Student: The target is an HTH lysR-type domain-containing protein from Bacteroidota: MPNKLKEVLKPNLKPEAWLTIRIGTSEGRFLGPGRVELLERIAETGSINKAAQSMKMSYKKAWEMIHDMNEQCKEPLVISKSGGEDGGGTQVTEQGLLLIKEYKKLVEEIQSFAESKLR

The starting minibinder is: GEELTNAELVERIYRMVDRFGLEYPEHFEFFDEAIEEIDRIAAKRDLDDPESYARLRELRRMFRDVIERAAQ

Modelled complex:
């Protein structure tokens, strides 16, 4: 592959690996770049709506993604914090935070491998 | 009288949906239609009209009622 790419590309163009890594189960999609970013934004803001707005995503779409992920887990990735009507918040669980970190590490390892094949 | 601005009421409703939508996922279809309406109202450039206020209060009451029934 690398030698063929060098033969067909213009001499000064360097190929790069542009990857999208999605993890699925028998029930469908589970994690991907958008879902991990959504989890990160929820962890930062404490709010699904604010996270969605920062990603220019509808609240409905964000809610569907969270619901789908939680339903596939033994323990939820996103929970509501107990309290009165106005006293609660939304948070990413310890499991969710760990999963974000592990996903990013996996993506980095795959990226490095792919780049090594293009040199 | 109104104790909350329309923008504050919208934010209050989103918080209710976050809280109870995660606790009662079986009511997803009900929230789906109501969420679309709230999004439409919240997108208004001038969010201070009485019609929006009245509708937002109605939606808040509807969510509260659904939640109370689900908790029984």
């Amino acid at each position: 592959m690398p030698n063929k790419l060098k033969e067909v590309l213009k001499p000064n163009l360097k190929p790069e690996a542009w990857l999208t890594i999605r993890i699925g189960t028998s029930e469908g999609r589970f994690l991907g770049p958008g879902r991990v970013e959504l989890l990160e934004r929820i962890a930062e803001t404490g709010s699904i709506n604010k996270a969605a707005q920062s990603m220019k995503m509808s609240y409905k779409k964000a809610w569907e993604m969270i619901h789908d992920m939680n339903e596939q887990c033994k323990e939820p990735l996103v929970i509501s914090k107990s309290g009165g009507e106005d006293g609660g918040g939304t948070q990413v669980t310890e499991q969710g935070l760990l999963l974000i970190k592990e996903y990013k590490k996996l993506v980095e390892e795959i990226q490095s491998f792919a780049e090594s094949k293009l040199r | 009288g109104e104790e909350l601005t329309n923008a504050e009421l919208v934010e209050r409703i989103y918080r209710m949906v976050d809280r109870f939508g995660l606790e009662y996922p079986e009511h997803f279809e009900f929230f789906d239609e109501a969420i679309e309406e709230i999004d439409r109202i919240a997108a208004k450039r001038d969010l201070d009209d009485p019609e929006s206020y009245a509708r937002l209060r109605e939606l808040r009451r509807m969510f509260r009622d659904v939640i109370e029934r689900a908790a029984q």

Tutor: All the structures and binding effects we discuss are computed, so however plausible they seem, none is a measurement.

Student: What does D18E do to the binder in the first trial?

Tutor: It scores about level with the starting design, which we keep. In helix 1, D18 hydrogen-bonds to the target's Y59 and the backbone of I48. The longer glutamate keeps the I48 bond but trades Y59 for S47, T90 and the N49 backbone. The binder also shifts, and its D32 and E36 lose their salt bridges to target K60, so gains and losses may cancel.

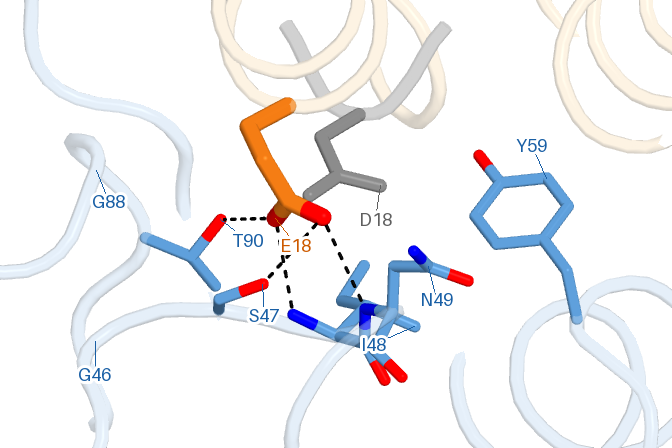
D18E near target S47, I48, N49, Y59 and T90, with the old side chain gray, the new one orange and target residues blue. The close-ups each come from a single predicted structure, whose polar contacts are dashed; the text goes by what most predictions agree on, which may be fewer bonds.

Student: What about E29P, in helix 2?

Tutor: That swap is predicted to improve binding and gives us the best design so far. Neither residue has a steady contact with the target, so direct contacts don't explain it. Elsewhere, binder E11 gains target S47 and K50, while binder D18 exchanges two backbone hydrogen bonds for a bond to target T90. Proline restricts the backbone and might alter how the helix sits, but that is an inference.

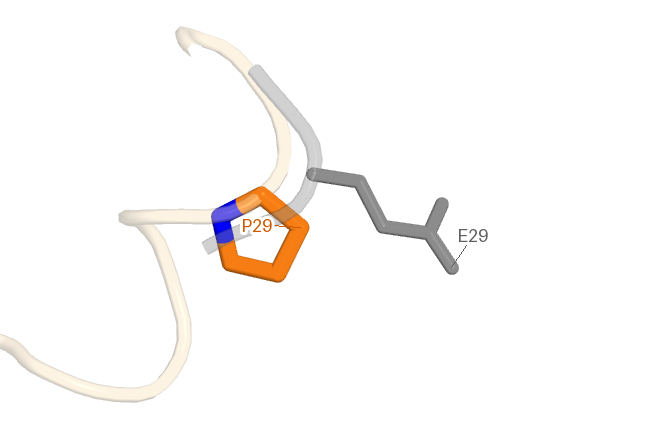
E29P, with no target residue close enough to be drawn.

Student: With P29 in place, how does G21F fare?

Tutor: It scores far above the best design so far and is carried forward. G21, in helix 1, only grazes the target's W63, whereas phenylalanine packs against it. Covering that large aromatic surface with another ring probably accounts for much of the gain, and replacing flexible glycine may also steady the helix.

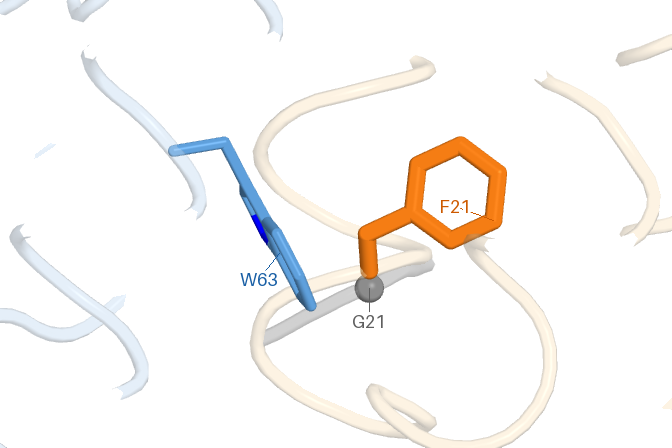
G21F beside target W63.

Student: And the swap I35E?

Tutor: Binding is predicted to be heavily impaired, so I35 stays. This helix 2 isoleucine rests against the target's Y59. With glutamate, the complex can't be modelled reliably, leaving no new contacts to interpret. A likely reason is the cost of putting a charge where a nonpolar side chain covers an aromatic ring.

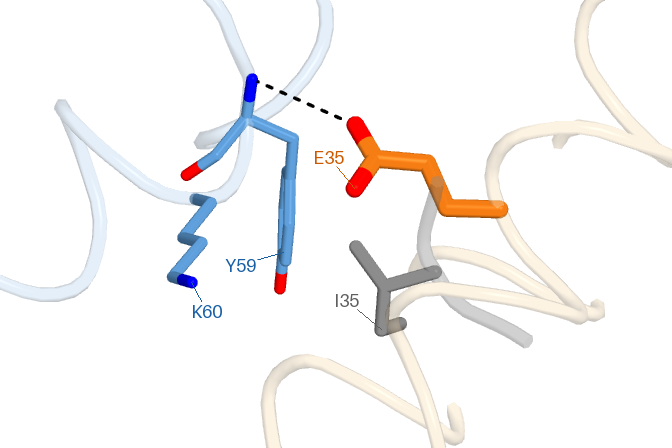
I35E near target Y59 and K60.

Student: What happens with R19Q, back in helix 1?

Tutor: The predicted binding hardly changes, and we keep R19. Arginine and glutamine both lie against S80, on a strand of the target, and binder R12 picks up a contact with target D86. The positive charge at position 19 seems dispensable.

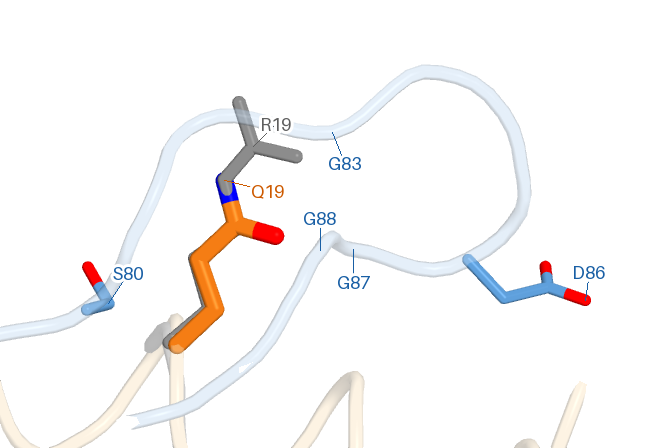
R19Q near target S80, G83, D86, G87 and G88.

Student: How does F28V compare?

Tutor: It scores below the best design so far and is dropped. From helix 2, F28 spans the target's Y59, K60 and W63, but valine reaches only W63. Binder F21 gains a contact with Y59, which apparently doesn't make up for the missing ring.

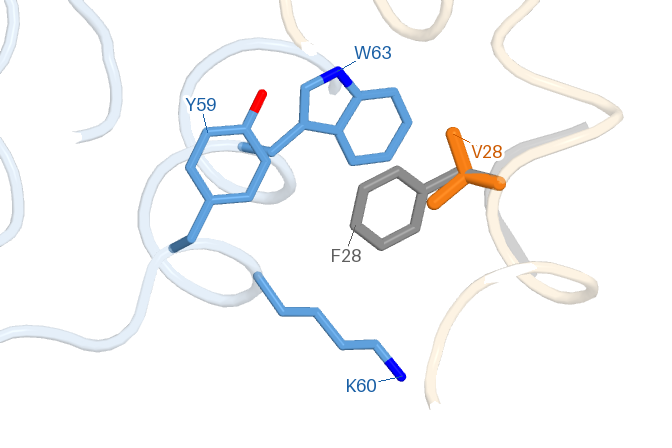
F28V facing target Y59, K60 and W63.

Student: Suppose the swap is F28I instead.

Tutor: Then the design falls far below the best design so far, and F28 remains. Isoleucine also keeps only target W63, and binder D18 loses its hydrogen bond to the target's I48 backbone. Being hydrophobic seems insufficient here without the right shape, though the contacts don't settle why isoleucine fares worse than valine.

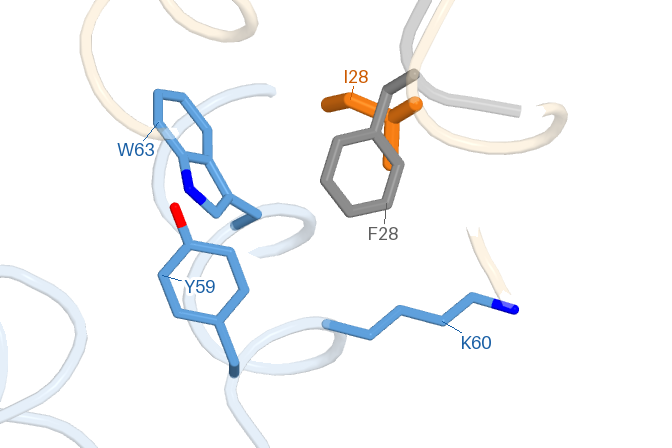
F28I facing target Y59, K60 and W63.

Student: What does D32E do, one turn along that helix?

Tutor: It scores about the same, so D32 stays. Both acids pack against the target's K60 and form a salt bridge with it. The longer glutamate also comes near the like charge of target E64, with no evident net cost. The flexible lysine can probably accommodate either length.

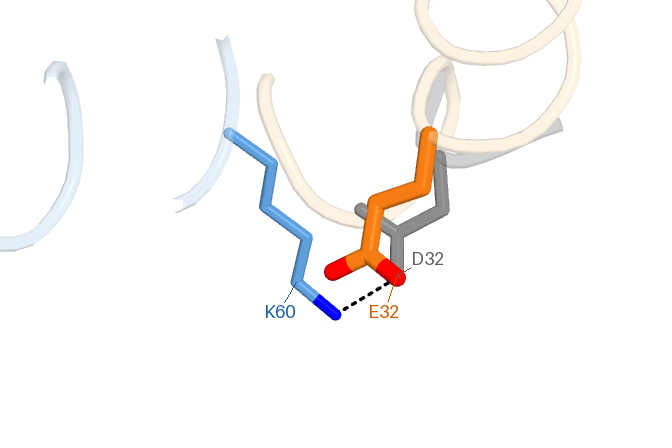
D32E beside target K60.

Student: How about F28Y?

Tutor: It is predicted to impair binding greatly, and we keep phenylalanine. Tyrosine, like valine and isoleucine, holds on to target W63 but loses Y59 and K60. Its hydroxyl may be hard to accommodate, displacing the ring. All three swaps suggest that this site depends on phenylalanine's particular fit.

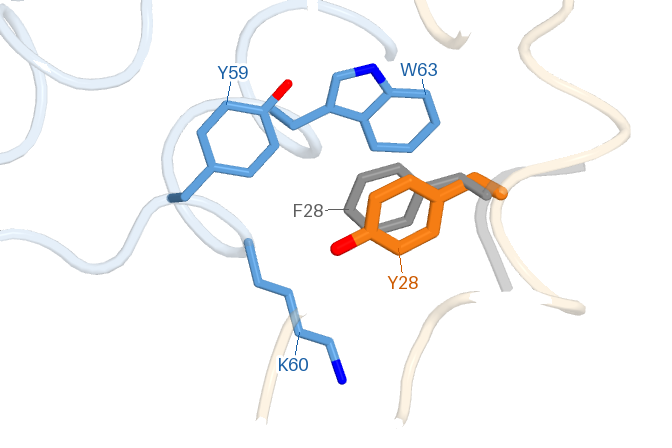
F28Y facing target Y59, K60 and W63.

Student: And Y14F, in helix 1?

Tutor: This one scores above the best design so far and takes its place. Both rings pack against the target's N49 and Y59, and the tyrosine showed no hydrogen bond to the target. Removing its hydroxyl may spare the cost of partly burying a polar group. Binder E11 also trades a salt bridge with target K50 for hydrogen bonds to S47 and N49, so the cause is uncertain.

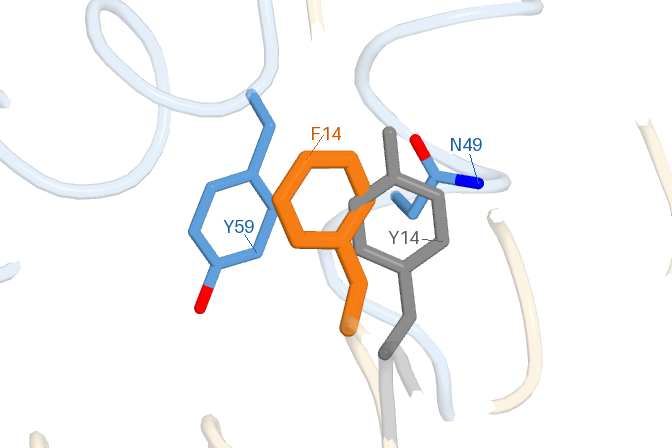
Y14F beside target N49 and Y59.

Student: On the design with P29, F21 and F14, what does D18M do?

Tutor: The swap is predicted to impair binding severely and is discarded. Here D18 packs against the target's I48 and Y59 and hydrogen-bonds to Y59 and T90. Methionine retains only the I48 packing. Since glutamate made other hydrogen bonds and was tolerated in the starting design, this position probably needs a good hydrogen-bond acceptor.

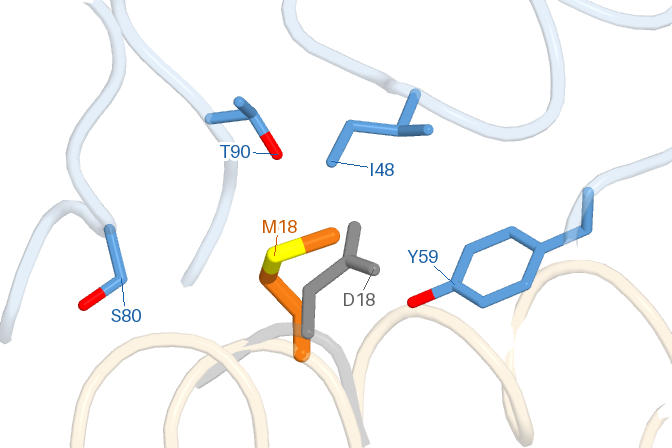
D18M among target I48, Y59, S80 and T90.

Student: What comes of R19D?

Tutor: It scores below the best design so far, so R19 stays. Aspartate replaces the packing against target S80 with a hydrogen bond, while binder L22 moves off the target's I79 and S80 toward I48 and W63. Glutamine was tolerated, so losing the positive charge is an unlikely explanation. The shorter, acidic side chain may suit this strand less well.

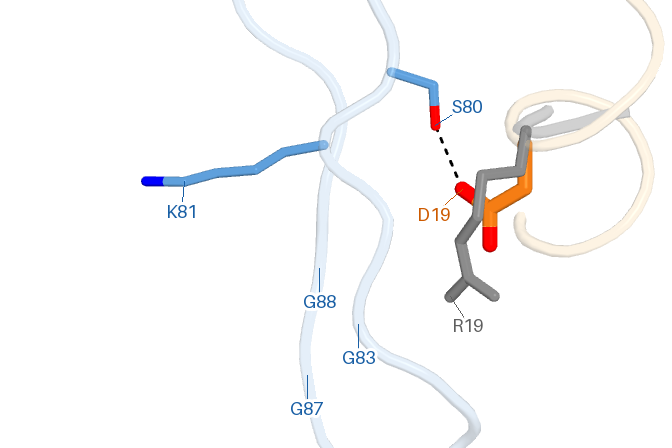
R19D near target S80, K81, G83, G87 and G88.

Student: What if we make the swap R15Q?

Tutor: Predicted binding is essentially unchanged, and R15 is retained. This helix 1 arginine hydrogen-bonds to the backbone of G88 in a target loop, but sits near the positive charge of target K50. Glutamine gives up both and merely brushes target S47. Relief from repulsion may balance the lost bond.

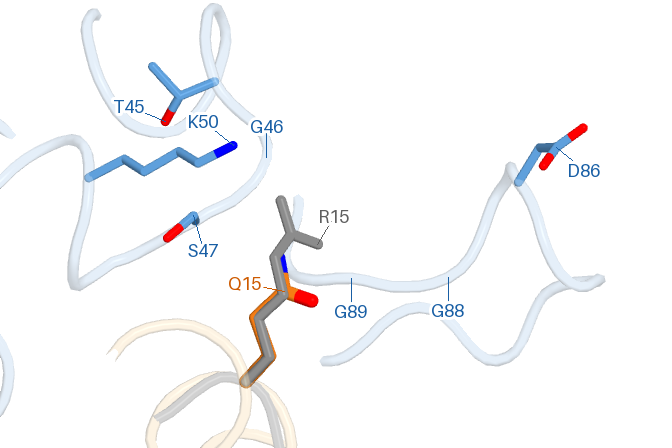
R15Q near target S47, K50, D86 and G88.

Student: How does D39E turn out, in helix 2?

Tutor: It comes out level with the best design so far, which we keep. D39 packs against the target's S58 and Y59 and hydrogen-bonds to the backbone of Y59 and K60. Glutamate keeps just the Y59 contacts, while binder D18 regains its bond to the target's I48 backbone. Such adjustments may compensate for the losses.

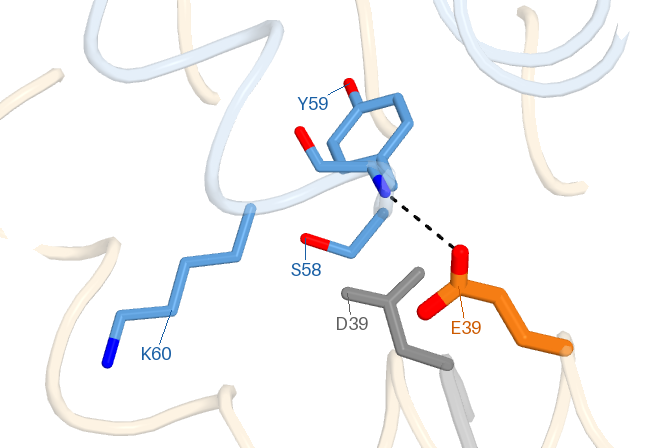
D39E beside target S58, Y59 and K60.

Student: And F14M?

Tutor: Methionine is predicted to impair binding, so F14 stays. It touches the same target residues, N49 and Y59, so the list of partners doesn't explain the drop. A rigid, flat ring may cover them better than a flexible chain does, with phenylalanine preferred over tyrosine for lacking the hydroxyl.

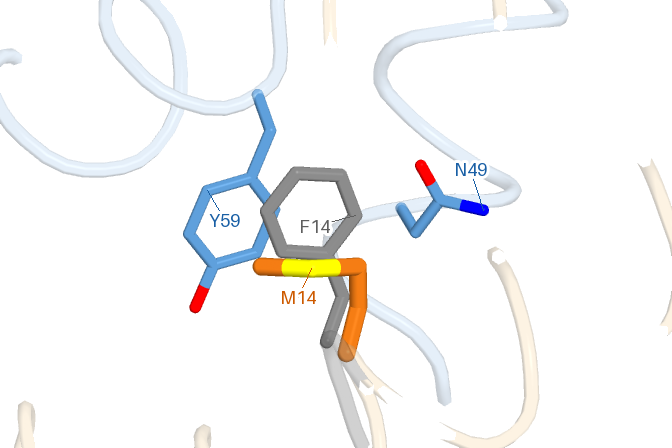
F14M beside target N49 and Y59.

Student: What does L22F do, in helix 1?

Tutor: It scores on a par with the best design so far, and we keep leucine. L22 lies along the target strand at V78, I79 and S80. Phenylalanine keeps those partners and adds I48 and T90. There appears to be room for a larger side chain, but the extra contact brings no clear predicted benefit.

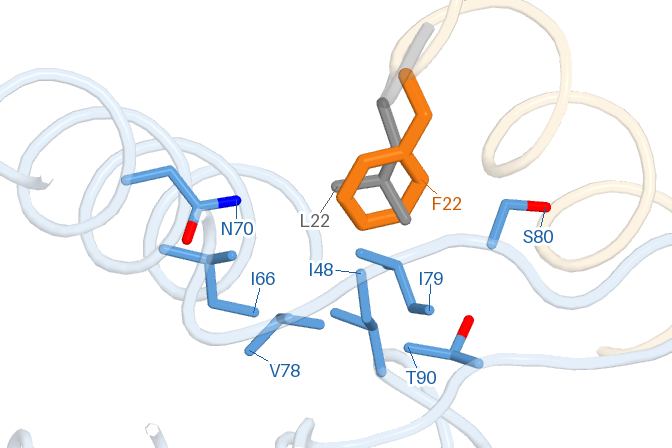
L22F near target I48, V78, I79, S80 and T90.

Student: What about A42M, in helix 2?

Tutor: That scores below the best design so far and is not kept. Alanine and methionine both make only glancing contact with target Q53, so the local contacts offer no explanation. Elsewhere, binder D18 loses its hydrogen bond to target T90 and gains one to W63, while binder R19 and P25 lose packing. The added bulk may disturb the fit indirectly.

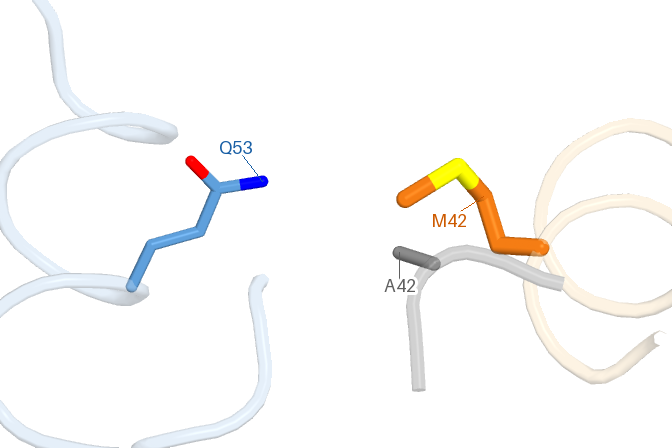
A42M near target Q53.

Student: How does L22M fare?

Tutor: It makes little difference to predicted binding, so L22 remains. Methionine keeps target S80 but loses V78 and I79. With phenylalanine touching more and methionine less, both to little effect, this position seems tolerant of different sizable hydrophobic side chains.

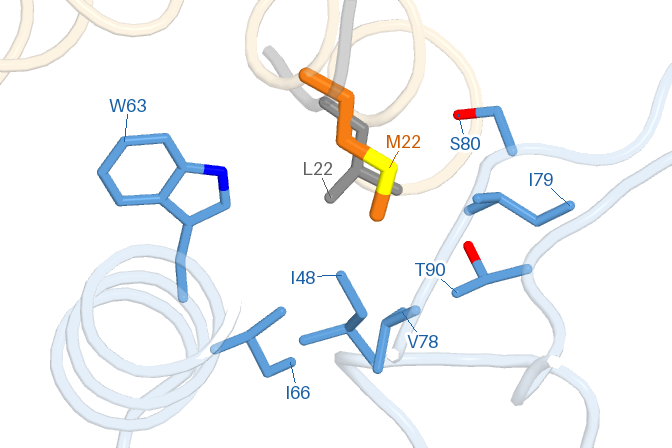
L22M near target W63, V78, I79 and S80.

Student: Which design is best overall?

Tutor: The one with Y14F+G21F+E29P, which scores far above the start and has a confidently predicted interface: GEELTNAELVERIFRMVDRFFLEYPEHFPFFDEAIEEIDRIAAKRDLDDPESYARLRELRRMFRDVIERAAQ

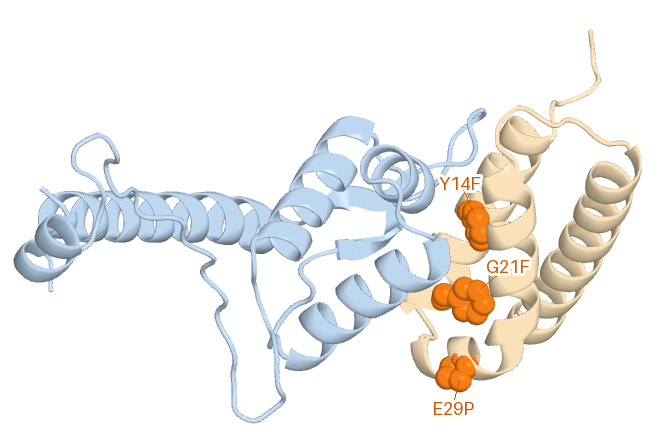
The whole final complex, with the target pale blue, the binder pale orange and the side chains that differ from the start as orange spheres.

Student: So what does this target want from a binder?

Tutor: The predictions favor nonpolar cover for the target's Y59 and W63. On the binder, that means phenylalanine at 14 against N49 and Y59, at 21 against W63, and at 28 against K60 and W63, with isoleucine at 35 against Y59 and K60. Position 22 accepts leucine, phenylalanine or methionine along the target strand.

Around this packing, they favor an acid at binder position 18, where aspartate hydrogen-bonds to target Y59 and T90. Binder D32 and E36 pair with target K60, and D39 bonds to the backbone there, with glutamate tolerated at 32 and 39. Proline is preferred to glutamate at 29 despite making no steady contact, and the arginines at 15 and 19 can each give way to glutamine.

The predictions argue against glutamate at binder position 35, aspartate at 19, methionine at 14, 18 or 42, and valine, isoleucine or even tyrosine at 28.